The surface that the binder covers is mostly helical, with exposed phenylalanine and methionine side chains, a neighbouring loop and several arginines. It belongs to an ArsR family DNA-binding transcriptional regulator from the Terrabacteria group.

Target sequence: MSEDVFKALADPTRRTILDELVDRDGQSLFEICSRLAMKHGLALSRQAVSQHLAVLEAAGLVVPRREGRYKFHDLDTRPLDQIVTRWLTPRAPQATPASPAPGTHPTPEAPESTP

The binder is a nanobody (VHH) of 116 residues, which starts as: QLQLVESGGGLVQAGGSMRLSCAASGSFTGQIAGWHRQAPGKQRELVAAIDDDDSIFDDSVKGRFTISRDNTKNTVYLQMNSLKVEDTAVYYCARGLVTPGAFLYWGQGTQVTVSS

Here is the predicted structure of the unmutated complex.
């Protein structure tokens, strides 16, 4: 899945399709074509957009849903969680308390410098 | 270079109707055509689009606006009913060509003003 997601995100048209599905989910092919053309200046054929959607579907980022004679495209961002968990989720801190105060307290420190 | 000329704008009372026309110097066959609008101080937003088979509308205008085209006159129409003050904007006809490097062509715009 991770290679498919990175390949899918590498193309600027596919990123624009994802942006449009964030703005309005559940679009038909024509809705996507229209938004790409009219909002973004990307007047692509239905076939070209359908090929982009197929790549997004293979990556799991778009889930098709059929209603009547139309196929709609729903956004699924769960495959992006691998990016979040890989690079954006902090590791649990390794820090132990500087002084874990179980009944041991630091010995008073002599300043030192040493001799 | 394609030319697009909008007409039909003007002043209308809220609740009223208006029809915008967009005449092109060439055919719309095989192309997406549509309307955008830009209110003062706002970004341009898609209102409606149409090709040979389908049409779509922004949610804010669904049920109130319809879009159609007459291929014999190379003209796209936007019928606006039940107009609201928030529909006040400059309306632009726009056209997308299906080519590599896809270009979007705009008309000069027509003002629609809806008074309450």
């Amino acid at each position: 899945m991770s290679e498919d997601v990175f390949k899918a995100l590498a193309d600027p048209t596919r990123r624009t399709i994802l942006d449009e599905l964030v703005d309005r989910d559940g679009q038909s092919l024509f809705e996507i074509c229209s938004r790409l053309a009219m909002k973004h200046g990307l007047a692509l054929s239905r076939q070209a957009v359908s090929q982009h959607l197929a790549v997004l579907e293979a990556a799991g980022l778009v889930v098709p849903r059929r209603e009547g004679r139309y196929k709609f495209h729903d956004l699924d961002t769960r495959p992006l969680d691998q990016i979040v968990t890989r690079w954006l989720t902090p590791r649990a801190p390794q820090a132990t308390p500087a002084s874990p105060a179980p009944g041991t307290h630091p010995t008073p420190e002599a300043p030192e410098s040493t001799p | 270079q394609l030319q697009l000329v909008e007409s039909g704008g003007g002043l209308v009372q809220a609740g009223g109707s208006m029809r915008l026309s967009c005449a092109a110097s060439g055919s719309f066959t095989g192309q997406i055509a549509g309307w955008h609008r830009q209110a003062p101080g706002k970004q341009r937003e898609l209102v409606a689009a149409i090709d040979d088979d389908d049409s779509i509308f922004d949610d804010s205008v669904k049920g109130r606006f319809t879009i159609s085209r007459d291929n014999t006159k190379n003209t796209v129409y936007l019928q606006m009913n039940s107009l609201k003050v928030e529909d006040t904007a400059v309306y632009y006809c726009a056209r997308g060509l299906v080519t590599p490097g896809a270009f979007l062509y705009w008309g000069q715009g027509t003002q629609v003003t809806v008074s309450s």

Residues are numbered sequentially along each chain, without an antibody numbering scheme. All structures and effects on binding described here come from computation, and none has been measured.

In the starting model, the binder's CDR2 gathers Asp51, Asp54 and Ile56 around target Phe30, and both aspartates form salt bridges with target Arg46. Ile32 of CDR1 lies against target Phe30, Cys33, Ser34 and Met38. The binder's His36, Leu46, Ala94 and Leu104 also meet that methionine, while Val98 and Ala102 of CDR3 follow the target from Leu42 to Ser45. Each step mutates the working design, meaning the best design so far.

The first step, S55A, is predicted to weaken binding. Ser55 in CDR2 only grazes target Phe30, yet with its hydroxyl removed the model cannot place the binder reliably. So light a contact does not explain the loss, and the serine stays.

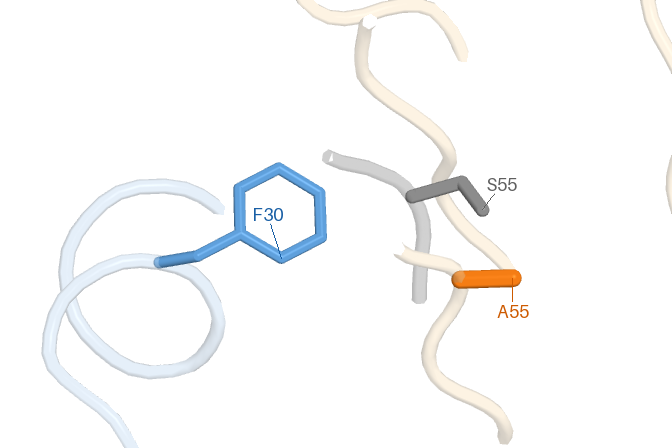
S55A beside target Phe30, with the old side chain in gray, the new one in orange and the target in blue. Only one of the repeated predictions is pictured each time, with dashes for its possible hydrogen bonds; the discussion ignores those that don't recur across predictions.

With D54Y, predicted affinity decreases sharply. Binder Asp54 rests on target Phe30, pairs with Arg46 and hydrogen-bonds to Tyr70, whereas the tyrosine variant has no dependable binding position. Trading a small anion for a large neutral ring probably costs the salt bridge, and the mutation is dropped.

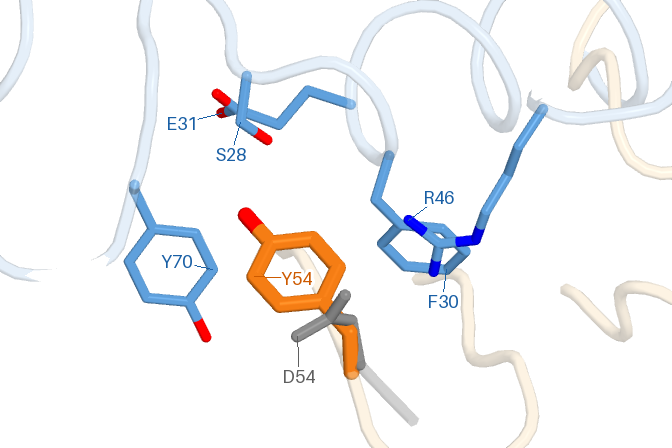
D54Y laid onto the earlier design's pose, with target Phe30, Arg46 and Tyr70 among the residues drawn.

The combination of G34M, D53Y, D54W and A102Y is much less likely to bind, by the model. Originally, binder Gly34 and Asp53 brush target Met38 and Arg46 respectively, and binder Ala102 lies on target Leu42 and Ala43. All four side chains grow, two negative charges disappear, and the complex becomes uncertain. The set is discarded without any one member taking the blame.

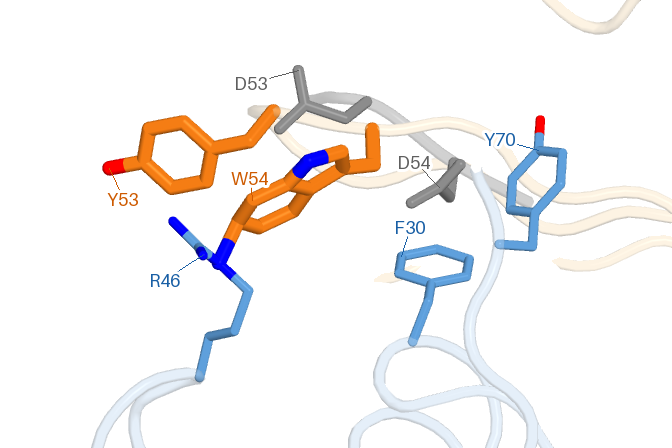
D54W and D53Y with target Phe30, Arg46 and Tyr70.

S55L is predicted to be very harmful. A leucine near target Phe30 might seem a way to turn the serine's faint contact into hydrophobic packing, but no convincing complex emerges. Since it fares worse than alanine, this CDR2 position may have little room for bulk.

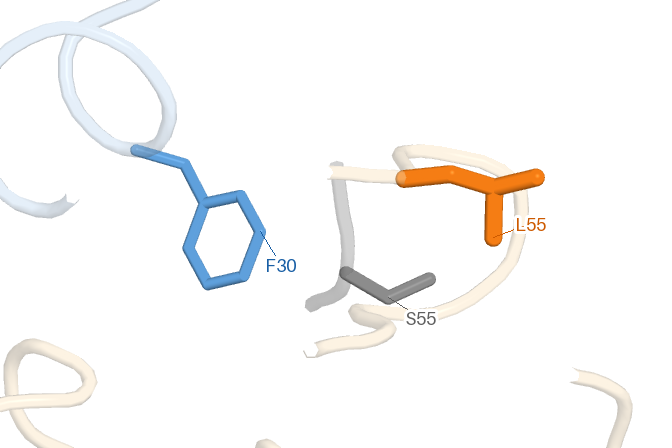
S55L next to target Phe30.

D51K, also in CDR2, is predicted to weaken binding greatly. The aspartate sits against target Phe30 and pairs with Arg46, and the lysine variant finds no settled position. The likely cause is charge reversal, which puts a cation where the target presents one of its own.

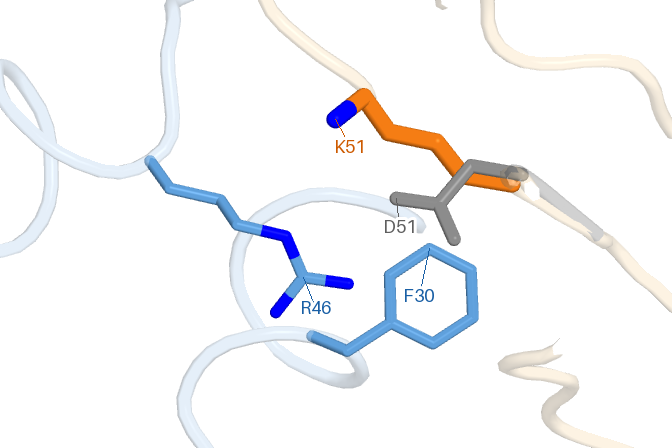
D51K superimposed on the earlier pose, with target Phe30 and Arg46.

In CDR3, A102L makes the nanobody less likely to bind, by the model. The alanine's methyl group fits against target Leu42 and Ala43, while the leucine variant cannot be placed with confidence. A longer side chain may crowd this stretch of the target.

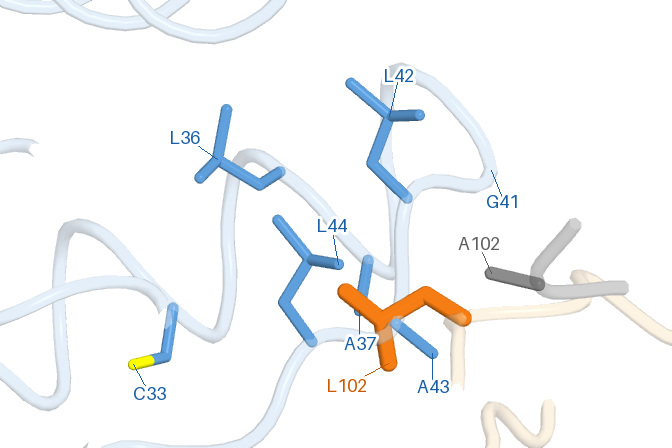
A102L laid onto the earlier pose, near target residues including Ala37, Leu42 and Ala43.

Predicted affinity decreases steeply with I56K. Ile56 of CDR2 spans target Phe30, Glu31 and Ser34. Lysine could in principle pair with the glutamate, but no reliable structure supports that idea. The branched hydrocarbon probably matters more here than an extra charge would.

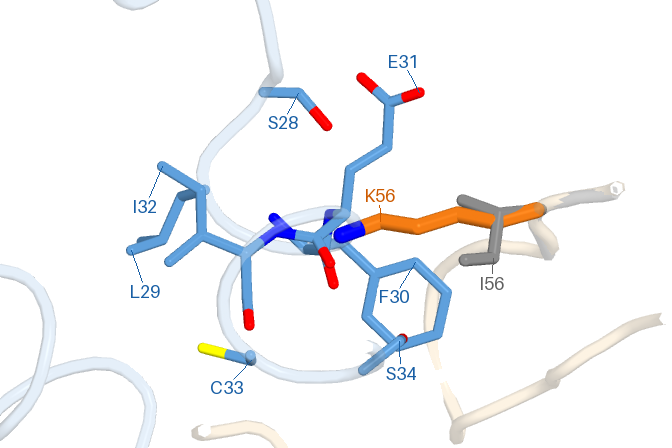
I56K overlaid on the earlier pose, with target Ser28 through Ser34.

Together, A49I, A94Y, L97Y and A102V are predicted to be strongly harmful. Before the change, binder Ala49 lightly meets target Phe30, Ser34 and Met38, binder Ala94 rests on Met38, and binder Leu97 and Ala102 lie by target Ala43. Afterwards the binding mode is unresolved. Enlarging three alanines may overfill the interface, though the effects cannot be separated. The working design is still the starting sequence.

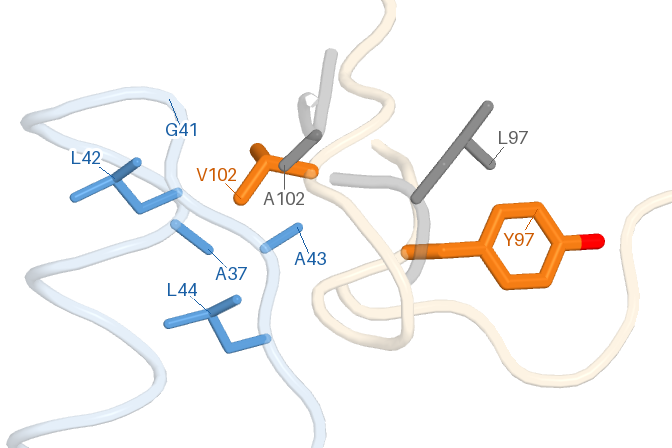
A102V and L97Y laid onto the earlier pose, with target Ala37 and Gly41 through Leu44.

D54F is predicted to weaken binding severely and is also rejected. Phenylalanine can reproduce neither the aspartate's salt bridge to target Arg46 nor its hydrogen bond to Tyr70, and the model again gives no trustworthy complex. Aromatic neighbours on the target do not appear to make this a site for an aromatic residue.

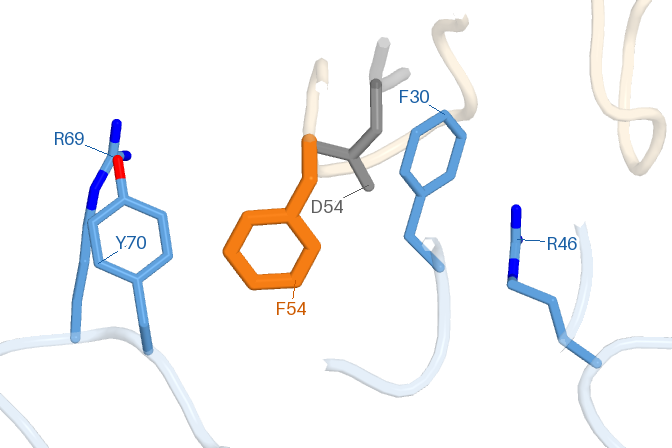
D54F with target Phe30, Arg46, Arg69 and Tyr70.

When A33V, D53E, S55A and L97N are made together, predicted affinity increases. These binder positions keep their light contacts with target Met38, Arg46, Phe30 and Ala43 respectively, while CDR3 loses some packing against target Gly41, Leu42 and Ser45. The contacts do not account for the gain, and no single mutation can be credited. Note that S55A was unfavourable alone, so its cost is either outweighed or dependent on context. All four enter the working design.

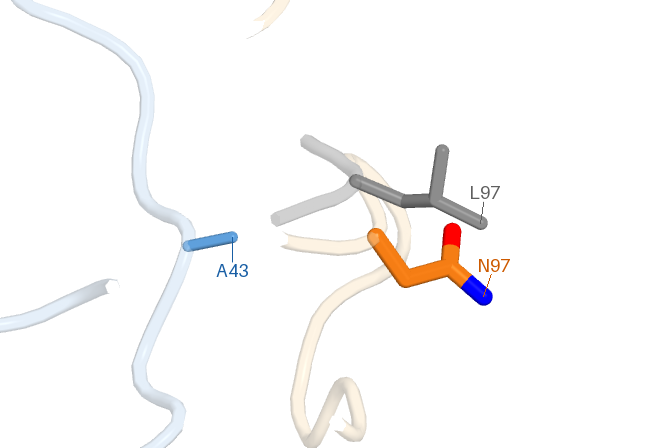
L97N beside target Ala43.

A102G is predicted to be harmless, with no clear benefit. By now binder Ala102 only skims target Gly41, and glycine similarly skims Gly41 and Ala43. The methyl group seems to contribute little in this background, and the working design keeps alanine.

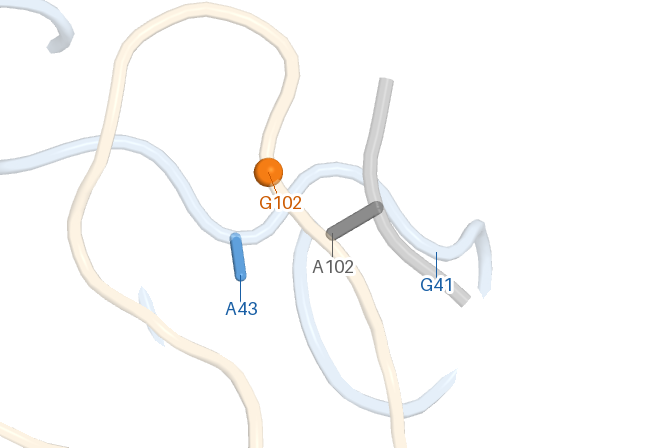
A102G with target Gly41 and Ala43.

G96A is predicted to strengthen binding. This CDR3 glycine lies at the edge of contact with target Met38 and Ala43, and alanine adds a light touch on Ala37. Elsewhere, binder Val98 gains packing against target Leu44, while binder His36 loses its hydrogen bond to the backbone of target Met38. The methyl may fill a small gap or restrict the loop's flexibility. The mutation is carried forward.

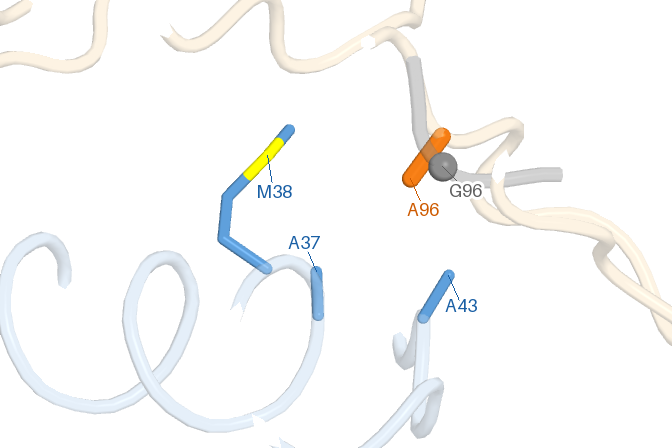
G96A with target Ala37, Met38 and Ala43.

F57Y leaves predicted affinity essentially unchanged. Phe57 in CDR2 has no persistent contact with the target, and tyrosine only just reaches target Arg24. The added hydroxyl apparently gains too little to matter, so it is not adopted.

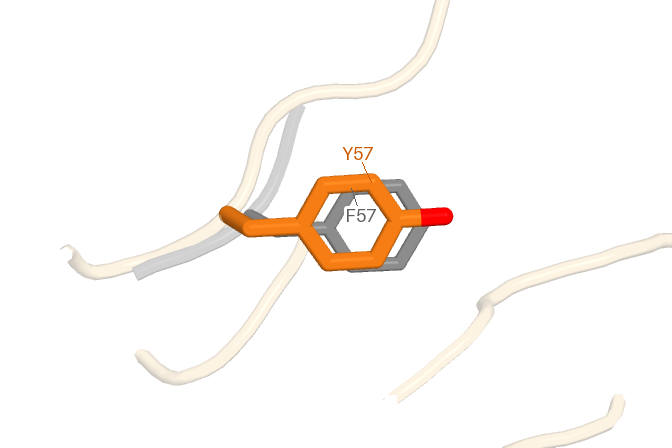
F57Y, with no target residue near enough to draw.

With F28I, the nanobody is about as likely to bind as before, by the model. Neither side chain at this CDR1 position engages the target steadily, which fits a neutral exchange of hydrophobic residues. Phe28 remains.

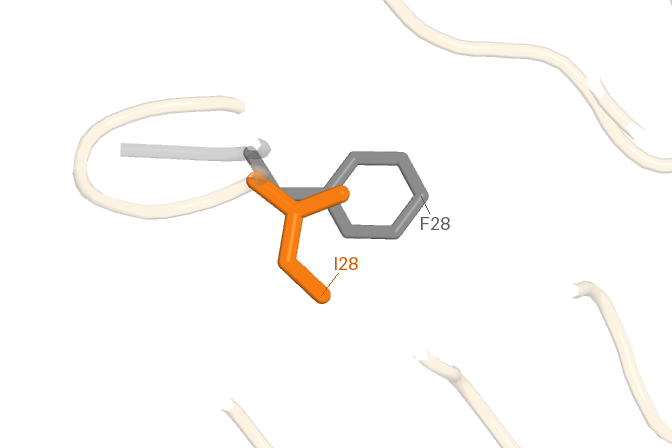
F28I, with no target residue in drawing range.

P100T is predicted to be helpful. Neither proline nor threonine makes a lasting target contact from this CDR3 position, so direct interactions offer no explanation. Releasing proline's backbone constraint might let the loop sit more comfortably. Thr100 joins the working design.

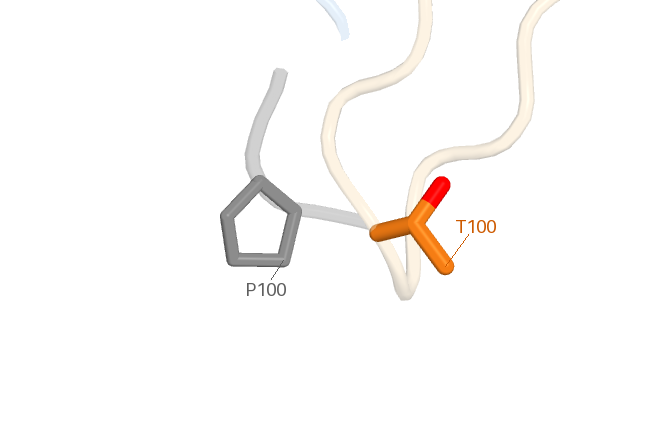
P100T, shown without target residues because none is close.

Predicted affinity decreases with V98L. Val98 of CDR3 lies along target Ala43, Leu44 and Ser45, whereas leucine moves to Cys33 and Arg46 and forms a backbone hydrogen bond with the latter. Other contacts appear, including a salt bridge from binder Asp58 to target Arg35. However, binder Ile32 loses its packing on target Cys33, and binder Asp54 its salt bridge to target Arg46. The new contacts seem not to repay those displaced, and valine is retained.

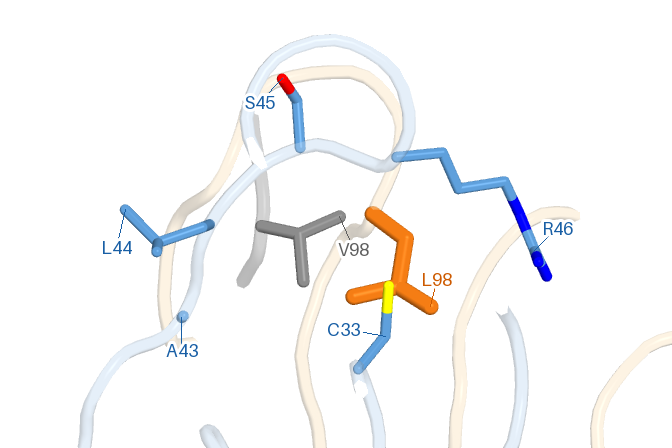
V98L with target Cys33 and Ala43 through Arg46.

D54M makes the design far less likely to bind, by the model. Methionine keeps contact with target Phe30 and also lies against Tyr70, but it cannot form the salt bridge to Arg46. Binder Ile32 and Ile56 also lose packing on target Met38 and Ser34 respectively. Hydrophobic contact again looks like a poor substitute for the charge.

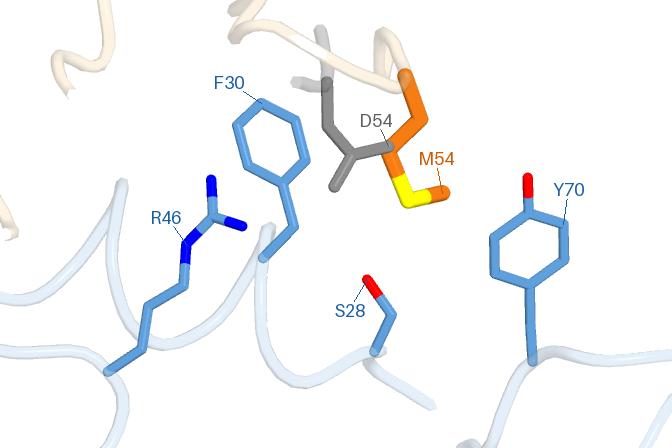
D54M with target Ser28, Phe30, Arg46 and Tyr70.

D54E is predicted to be harmful, though less so than the uncharged replacements. Glutamate preserves both the packing on target Phe30 and the salt bridge to Arg46, so the contacts alone do not explain the loss. Its extra methylene may worsen the geometry or add flexibility, suggesting that length matters as well as charge. Asp54 stays.

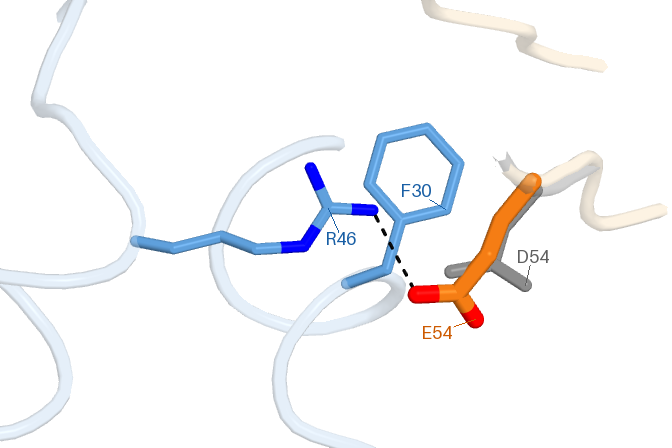
D54E with target Phe30 and Arg46.

F103P is predicted to strengthen binding and is kept. This CDR3 position has no stable target contact before or after, so any benefit is presumably indirect. Proline may steady the backbone next to binder Leu104, which lies on target Met38.

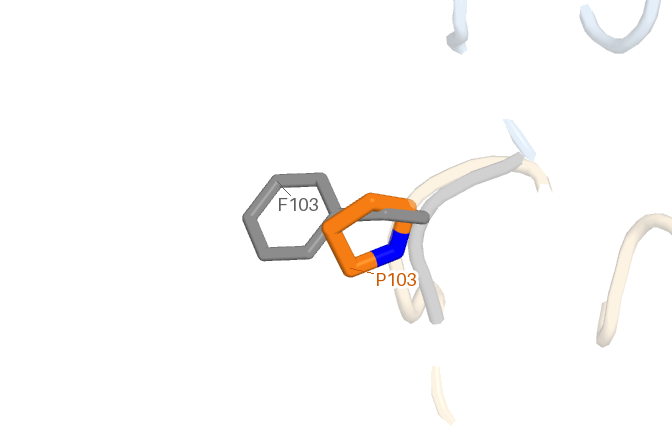
F103P, with no target residue close enough to show.

This working design is the best overall, and its predicted binding is far better than that of the start. It carries A33V, D53E, S55A, G96A, L97N, P100T and F103P, and its interface is modelled with confidence.

Final sequence: QLQLVESGGGLVQAGGSMRLSCAASGSFTGQIVGWHRQAPGKQRELVAAIDDEDAIFDDSVKGRFTISRDNTKNTVYLQMNSLKVEDTAVYYCARANVTTGAPLYWGQGTQVTVSS

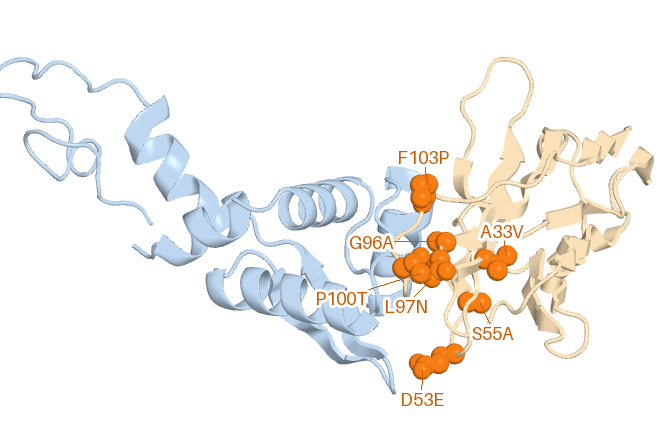
The whole final complex, with the target in pale blue, the binder in pale orange and side chains that differ from the start as orange spheres.

Against this target, the predictions favor an acidic CDR2 beside a closely fitted hydrophobic patch. In the final model, binder Asp51, Glu53 and Asp54 all pair with target Arg46, and Asp54 also reaches target Arg69 and Tyr70. Position 54 prefers aspartate over every replacement tried, even glutamate. Binder Asp59 adds a salt bridge to target Arg24.

The nonpolar contacts come from binder Ile32 and Ile56 on target Phe30, binder Ile32, His36, Leu46 and Leu104 around target Met38, and a compact Val98 along the target's Ala43 to Ser45 loop. The predictions favor small residues at binder positions 55 and 102, and they disfavor lysine at 51 or 56, leucine at 98, and several bulky substitutions at once. The modelled gains come from leaving the main contact residues in place and adjusting positions that touch the target lightly or not at all, especially in CDR3.